# Side-chain changes in a nanobody directed at ATP synthase subunit delta

A helical surface that mixes leucines and aromatic rings with acidic and basic side chains poses a double problem: a binder must cover the nonpolar groups without burying charges that have no partner. The surface here belongs to ATP synthase subunit delta from Alphaproteobacteria, and the binder is a 125-residue nanobody. All structures are computed, and every statement about binding is a prediction drawn from a modelled interface, not a measurement.

Target sequence: MAQNGSEGPLLAGVAGRYALALYELAHDQGQVDDVAKNLDAFDALYRESDDLRRLVRSPAYSAAEQTAAVGALLDRAGISGLAANFIKLTADNRRLFALPGMIRAYREKVRESKGIIRAEVRVAEKPSDAVIEDIKASLRDVAKSEIDLDLHIDPSLIGGIVVKMGSRMVDASLRTKLNSIRLAMREAR

Starting nanobody: QVQLVESGGGSVQAGGSLRLSCAASGYSLSRLAVGWFRQAPGKEREGVAALVPAIDMTYYADSVKGRFTVSLDNAKNTVYLQMNSLKPEDTALYYCAANRNIFKRKLPPSSYSYWGQGTQVTVSA

Backbone model:
């Protein structure tokens, strides 16, 4: 029977908050990639070690035990600086179990910082190449960033354009712009 | 450069309350770790409370848990330490401190890079 998602939304929120805080500090210090490398090194150890996974996930350990054990591991692995401080703090705060999610969230922040935003766009029928470029241009203008357009033809749509850009809501200015494109598509037929 | 100015100290009888303020300039406190420390005559400086707004965490020394509360007013860029049920042993010079590395341990003074000048709290029996 599938495990219900009792940890998912709350842990995603905690993991996201910690990852954003780490990313912002790393960015301010010019250490974004260095922190990513150190977190990747820890993640590799995590994937390879049953003992480390038990340490991170088991409720049998106190915060003090987790902090001491993970600190020793970080020293032995040569993981230092901001990433090491972050990992130890998650143990101190009884959040070590969420660290794998924090690492994944940090990686996503790094990808986003490289300026490529994925946009999933669903339309009822295949648009012309000119309309596709208008959609891309509108999305670039709103996002102030390059767009990776993922276009889907969904004949079940009654009409219009459905847009999802990453995990954020489409704002009113984008909705207005997309409605203009939708009307242009109707007239070009 | 972060600059910190404490205020709100004074004299009070045991059982009383005081609220300390730490106003900051040069950087948003919401992006820092902010700590309150105290030093009694002849004693080492010790951590009292800390706040890390970015991860919504507060920290308290065992000696003040339940009596002291730390909070942030973002609009005024000011951190408060509300001190209730004060005891004579709370008498000390109180310091506000901050650090940009929000992931260091919070109660050791060595975790902090920016310090205010301190405000005196005196609790009489």
């Amino acid at each position: 029977m599938a495990q219900n998602g009792s940890e998912g939304p709350l842990l995603a929120g905690v993991a996201g908050r910690y990852a954003l805080a780490l990313y912002e500090l790393a960015h301010d210090q010019g250490q974004v990639d260095d922190v990513a490398k150190n977190l990747d090194a820890f993640d590799a150890l995590y994937r390879e070690s049953d003992d480390l996974r038990r340490l991170v996930r088991s409720p049998a350990y106190s915060a003090a035990e987790q902090t001491a054990a993970v600190g020793a591991l970080l020293d032995r692995a040569g993981i230092s600086g901001l990433a090491a401080n972050f990992i130890k703090l998650t143990a101190d705060n009884r959040r070590l179990f969420a660290l794998p999610g924090m690492i994944r969230a940090y990686r996503e922040k790094v990808r986003e910082s490289k300026g490529i935003i994925r946009a999933e766009v669903r339309v009822a029928e295949k648009p012309s190449d000119a309309v596709i470029e208008d959609i891309k241009a509108s999305l670039r203008d709103v996002a102030k960033s390059e767009i990776d357009l993922d276009l889907h033809i969904d004949p079940s749509l009654i009409g219009g354009i459905v847009v999802k850009m990453g995990s954020r809501m489409v704002d009113a200015s984008l909705r207005t712009k997309l409605n203009s494109i939708r009307l242009a598509m109707r007239e070009a037929r | 450069q972060v600059q910190l100015v404490e205020s709100g100290g004074g004299s009070v009888q045991a059982g009383g309350s005081l609220r300390l303020s730490c106003a900051a300039s040069g950087y948003s406190l919401s992006r820092l770790a902010v700590g309150w420390f105290r030093q009694a005559p002849g004693k080492e400086r010790e951590g009292v409370a800390a706040l890390v707004p970015a991860i919504d965490m507060t920290y308290y020394a065992d000696s003040v848990k339940g009596r002291f509360t730390v909070s942030l007013d973002n609009a005024k860029n000011t951190v408060y330490l509300q001190m209730n049920s004060l005891k004579p042993e709370d008498t000390a010079l109180y310091y506000c401190a901050a650090n940009r590395n929000i992931f260091k341990r919070k109660l050791p003074p060595s975790s902090y890079s920016y310090w205010g000048q301190g405000t005196q709290v005196t609790v009489s029996a």

Numbering runs sequentially along each chain, not by an antibody scheme. The nanobody initially engages the target through Arg31 in CDR1, Ile55, Met57 and Tyr59 in CDR2, and Phe103 in CDR3. Each variant is compared with its parent, the best design up to that point.

## The CDR2 and CDR3 contacts

Variant 1 has glutamate in place of Met57, which rests against target Asn93, and valine in place of Ile102, which grazes target Ala21, Leu25 and Leu89. It is predicted to bind more strongly and becomes the parent. Glu57 stays against Asn93, hydrogen-bonds to target Tyr18 and forms a salt bridge with target Arg95, while Val102 remains marginal. The binder's Asp56 and Asn101 also settle against target Arg17 and Leu25, respectively. A carboxylate plausibly suits this polar, basic corner better than methionine, although neither change is tested alone.

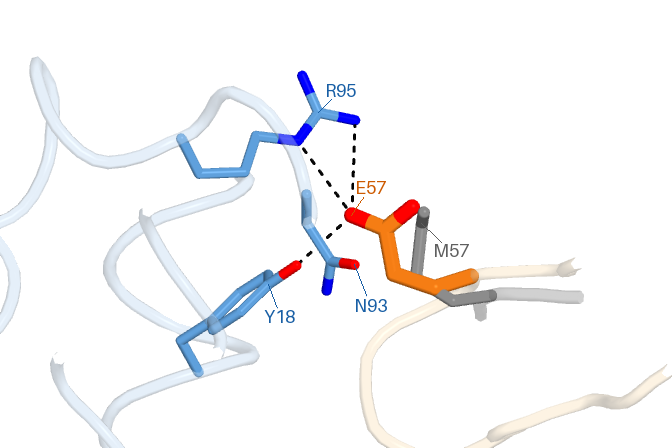
Glutamate (new, orange) in place of Met57 (old, gray), with target Tyr18, Asn93 and Arg95 in blue. Each close-up shows one of several predicted models, with close polar atoms joined by dashes; the description keeps to bonds found in a majority of the models.

Variant 2 puts glutamate in place of Asp56, which lies against target Arg17, along with lysine in place of Arg100 and tyrosine in place of Val102, both of which skim target Leu25. With these in place, predicted binding rises, and all three are carried forward. Glu56 forms a salt bridge with Arg17, Lys100 stays peripheral, and Asn101 loosens from Leu25. Tyr102 covers target Ala21 and Leu25 and hydrogen-bonds to the Ala21 backbone, so its ring and hydroxyl may both contribute.

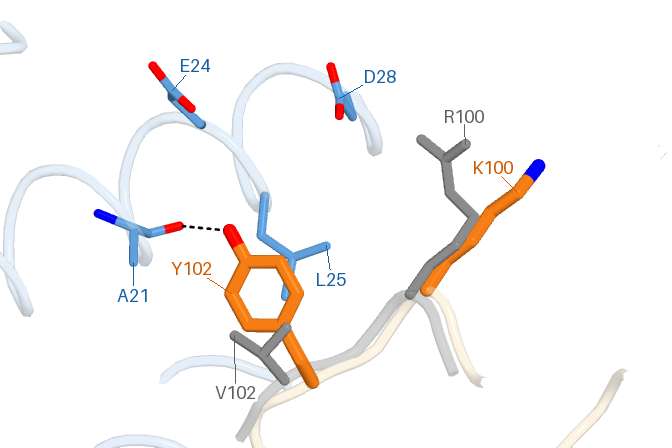
Tyrosine in place of Val102 and lysine in place of Arg100, with target Ala21, Glu24, Leu25 and Asp28.

Variant 3 carries asparagine in place of Glu57, the partner of target Tyr18, Asn93 and Arg95, and valine in place of Phe103, which sits among target Ala21, Leu22, Leu25, Leu82, Asn85, Phe86 and Leu89. The pair is a large setback for predicted binding. Asn57 offers only a hydrogen bond to Asn93, and Val103 reaches only Asn85 and Phe86. The lost charge pairing and the lost nonpolar contact could each be responsible.

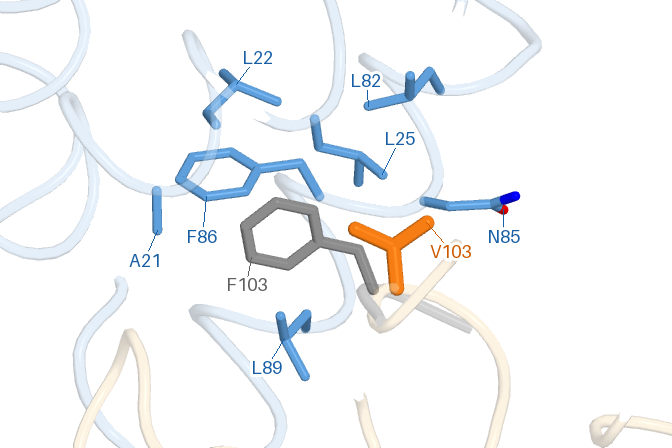
Valine in place of Phe103, with target Ala21, Leu22, Leu25, Leu82, Asn85, Phe86 and Leu89.

Variant 4 has tryptophan in place of Glu56, asparagine in place of Tyr59 and threonine in place of Tyr102. The original residues make, respectively, the salt bridge to target Arg17 and hydrogen bonds to target Asn93 and Ala21. Once these changes are in the sequence, expected affinity is much lower. Trp56 meets Arg17 without charge pairing, Asn59 finds no steady partner, and Thr102 only brushes target Leu25 and Leu89. A new salt bridge from binder Arg105 to target Asp92 apparently cannot offset these losses.

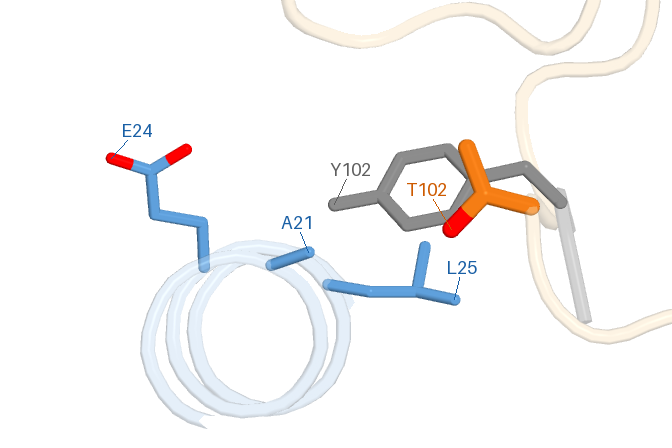
Threonine in place of Tyr102, with target Ala21, Glu24 and Leu25.

Variant 5 places lysine at CDR2 position 54, where alanine makes slight contact with target Arg17 and Ala21. Relative to the parent, predicted affinity stays near baseline, and the change is not kept. Lys54 does form a salt bridge with target Glu24, but such a pair may only repay the cost of displacing water and restraining a flexible chain.

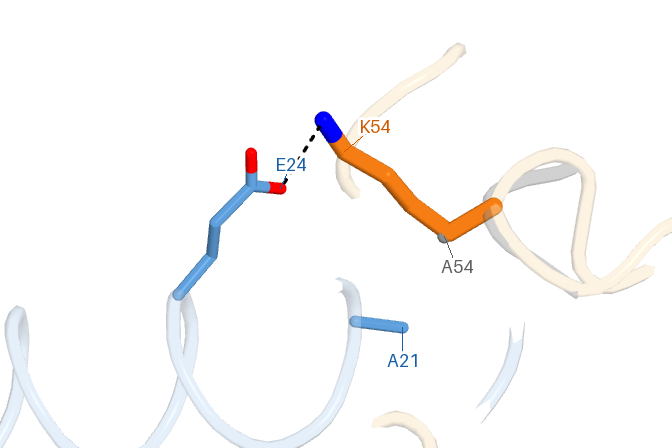
Lysine in place of Ala54, with target Ala21 and Glu24.

## CDR3 and the target's nonpolar patch

Variant 6 has glycine in place of Phe103, whose ring lies in the patch around target Leu22, Leu25 and Phe86. It is predicted to be a far weaker binder than the parent. No reliable bound arrangement emerges, which suggests that the ring anchors the complex, although glycine may also loosen the loop.

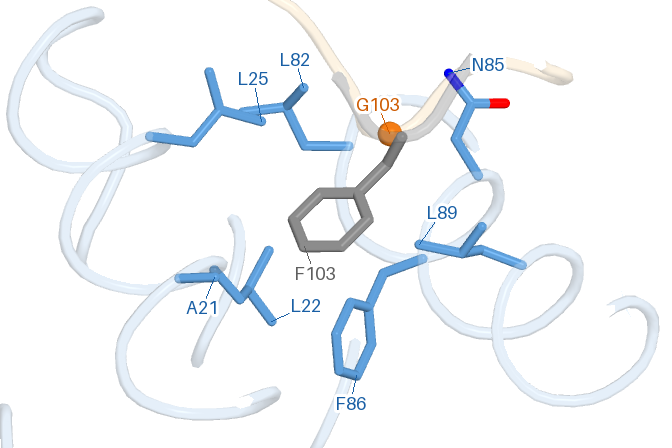
Glycine in place of Phe103, with the target patch including Leu22, Leu25, Phe86 and Leu89.

Variant 7 has methionine in place of Tyr102, which covers target Ala21 and Leu25 and bonds to the Ala21 backbone. Predicted binding falls. Met102 only grazes those residues and target Leu89. This single change supports a role for tyrosine itself, probably through its flat ring and hydrogen-bonding hydroxyl.

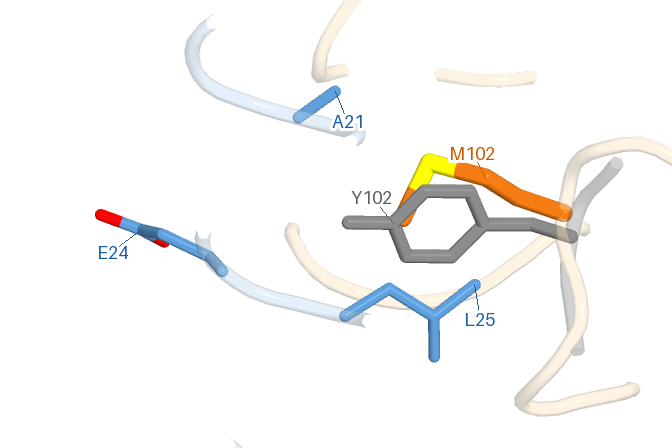
Methionine in place of Tyr102, with target Ala21, Glu24 and Leu25.

Variant 8 introduces proline in place of Lys106, a CDR3 residue in faint contact with target Leu89. The change is a predicted improvement for binding, and this variant becomes the parent. Pro106 touches Leu89 just as lightly, so contacts do not explain the gain. Proline may stiffen the loop in a useful shape.

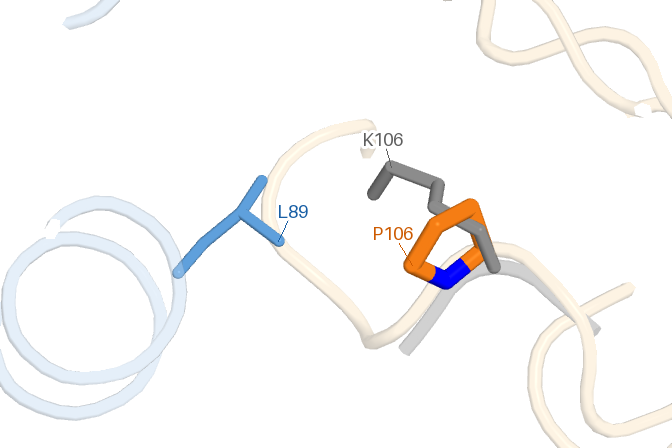
Proline in place of Lys106, with target Leu89.

Variant 9 has only valine in place of Phe103, which in this parent contacts target Ala21, Leu22, Leu25, Leu82, Asn85 and Phe86. Expected affinity is much lower. Val103 keeps Leu25, Asn85 and Phe86 but misses the others. Being nonpolar appears insufficient here without the size to span the patch.

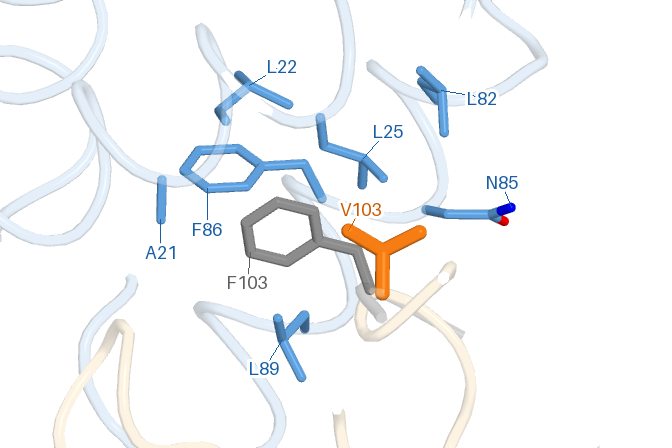
Valine in place of Phe103, with target Ala21, Leu22, Leu25, Leu82, Asn85, Phe86 and Leu89.

## Charged positions around the patch

Variant 10 has aspartate in place of Glu56, the salt-bridge partner of target Arg17. Against the parent, computed affinity is about unchanged, and glutamate stays. The shorter Asp56 still touches Arg17 but loses the bridge, implying that this pairing contributed little to the gain in variant 2.

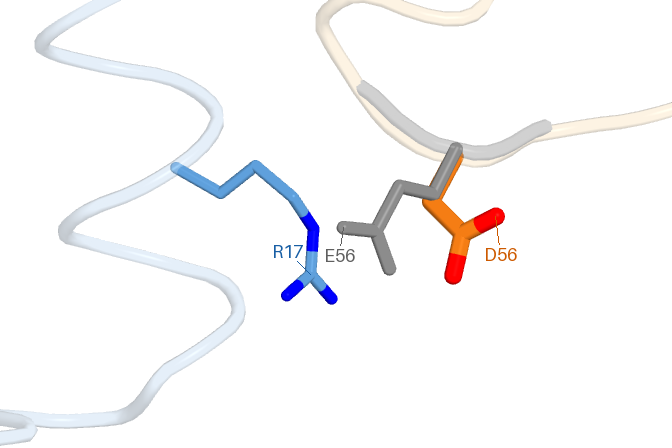
Aspartate in place of Glu56, with target Arg17.

Variant 11 combines alanine in place of Arg31, which pairs with target Asp28, and lysine in place of Asn101, which skims target Leu25 and Gln29. It is predicted to bind far more weakly than the parent. The model cannot place it with confidence, so the effects of removing one positive charge and adding another cannot be separated.

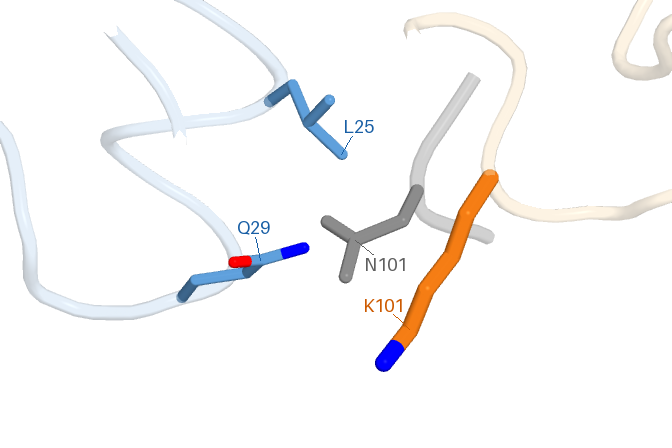
Lysine in place of Asn101, with target Leu25 and Gln29.

Variant 12 has lysine in place of Arg105, which in the parent forms a salt bridge with target Asp92. Predicted binding stays level, and the parent is retained. Lys105 makes only glancing contact with Asp92, so this bridge also seems dispensable.

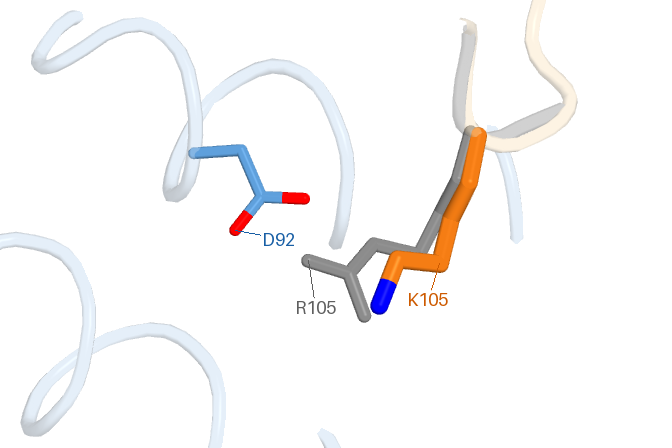
Lysine in place of Arg105, with target Asp92.

Variant 13 puts leucine in place of Glu56, methionine in place of Lys100 and histidine in place of Arg105. The outgoing residues pair with target Arg17, brush target Leu25 and pair with target Asp92, respectively. The combination is roughly neutral for predicted binding and is not adopted. Leu56 rests on Arg17, Met100 remains marginal, and His105 lies against target Leu89 and Asp92. Either the lost salt bridges matter little or close contact compensates for them.

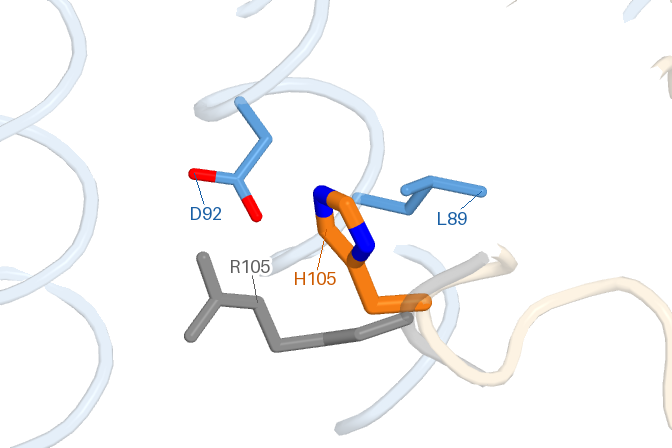
Histidine in place of Arg105, with target Leu89 and Asp92.

## The patch and its border together

Variant 14 has aspartate in place of Glu56 and tyrosine in place of Arg105, the partners of target Arg17 and Asp92, plus glutamine in place of Phe103 in the nonpolar patch. Expected affinity is much lower, and no dependable pose is found. Since Asp56 is tolerated alone and position 105 has accepted other residues, a polar amide among the target's leucines is the likeliest cause, though Tyr105 is not cleared.

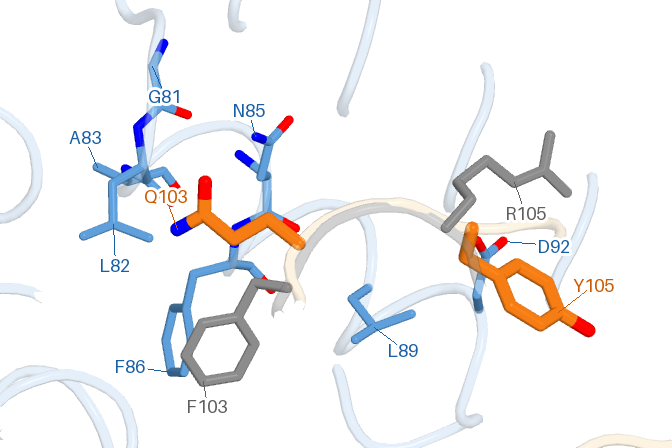
Glutamine in place of Phe103 and tyrosine in place of Arg105, laid onto the parent's pose, with target Leu82, Asn85, Phe86, Leu89 and Asp92.

Variant 15 has threonine in place of Arg31, the partner of target Asp28, and aspartate in place of Asn101, near target Leu25 and Gln29. Predicted affinity remains about at the parent's baseline, and neither change is kept. Thr31 has no lasting contact, while Asp101 brushes Leu25, Gln29 and target Leu82. The Asp28 bridge thus appears nonessential, which shifts suspicion in variant 11 toward Lys101 without proving it.

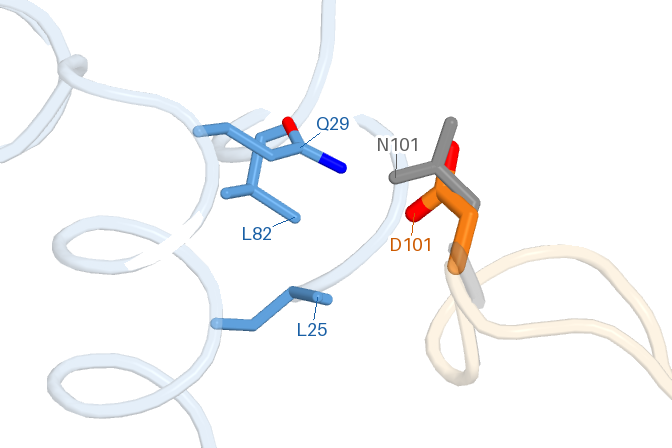
Aspartate in place of Asn101, with target Leu25, Gln29 and Leu82.

Variant 16 carries leucine in place of Tyr102, which bonds to target Ala21, and methionine in place of Phe103, which spans the patch. It is predicted to be a weaker binder than the parent. Leu102 loses the hydrogen bond and makes only light contact, and binder Arg31 releases target Asp28. Met103 keeps the ring's contacts except target Asn85. Its length may explain why the decline is milder than with valine.

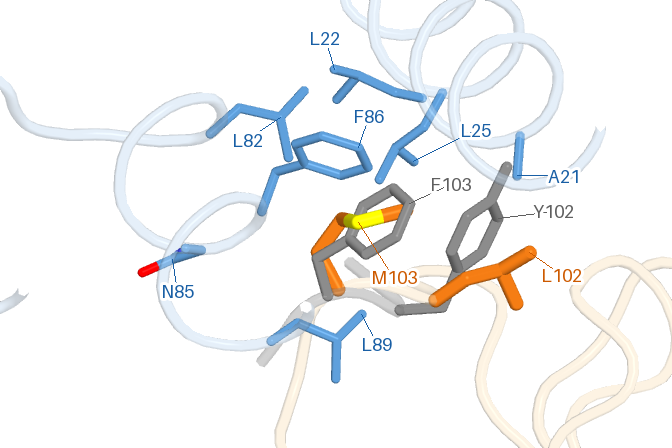
Methionine in place of Phe103 and leucine in place of Tyr102, with target Ala21, Leu22, Leu25, Leu82, Asn85, Phe86 and Leu89.

Variant 17 has phenylalanine in place of Ile55, glutamate in place of Tyr59 and leucine in place of Phe103. In the parent, Ile55 lies against target Tyr18 with a backbone hydrogen bond to target Arg17, Tyr59 bonds to target Asn93, and Phe103 occupies the patch. Predicted binding falls sharply. Phe55 loses the backbone bond while extending to target Ala21, Phe86 and Leu89, Glu59 has no stable contact, and Leu103 misses target Ala21 and Leu22. A ring arriving from CDR2 does not seem to make up for these combined losses.

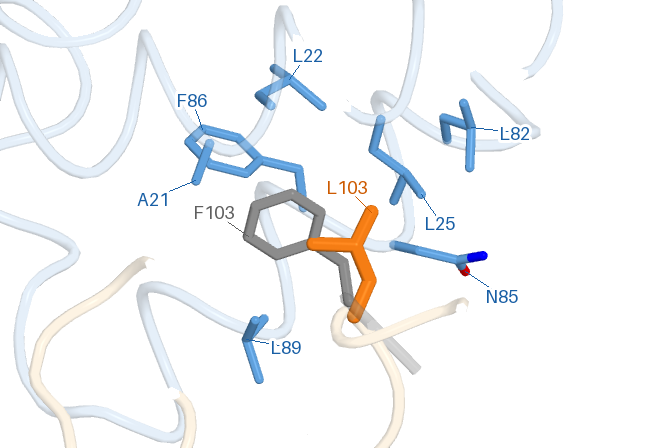
Leucine in place of Phe103, with target Ala21, Leu22, Leu25, Leu82, Asn85, Phe86 and Leu89.

## The assembled interface

The best design is variant 8, which differs from the start by Glu56, Glu57, Lys100, Tyr102 and Pro106. Its interface is modelled with confidence, and it is predicted to bind far better than the starting nanobody.

Final nanobody: QVQLVESGGGSVQAGGSLRLSCAASGYSLSRLAVGWFRQAPGKEREGVAALVPAIEETYYADSVKGRFTVSLDNAKNTVYLQMNSLKPEDTALYYCAANKNYFKRPLPPSSYSYWGQGTQVTVSA

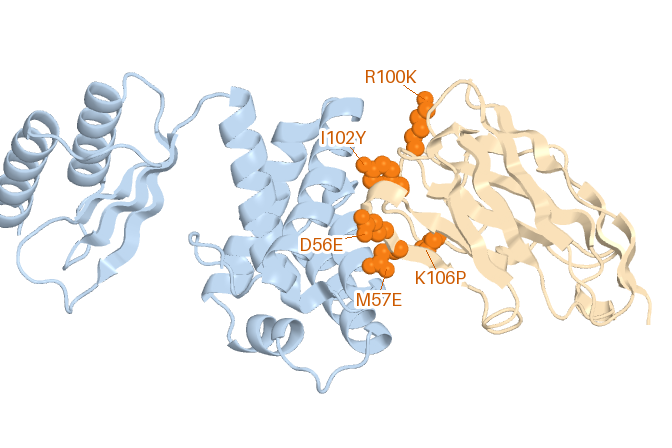
The final complex, with the target pale blue, the binder pale orange and side chains that differ from the start as orange spheres.

The predictions favor a large nonpolar side chain at binder position 103, with phenylalanine the best of those tried, spanning target Ala21, Leu22, Leu25, Leu82, Asn85 and Phe86. Beside it they favor Tyr102, covering Leu25 and bonding to the Ala21 backbone, and proline at position 106. In CDR2 they favor Glu57 facing target Tyr18, Asn93 and Arg95, flanked by Ile55 and Tyr59, although these positions were changed only alongside others. Salt bridges from binder positions 31, 54, 56 and 105 appear optional. The changes to avoid are small or polar residues at 103, aliphatic substitutes for Tyr102 and, less certainly, lysine at 101 or the loss of Tyr59.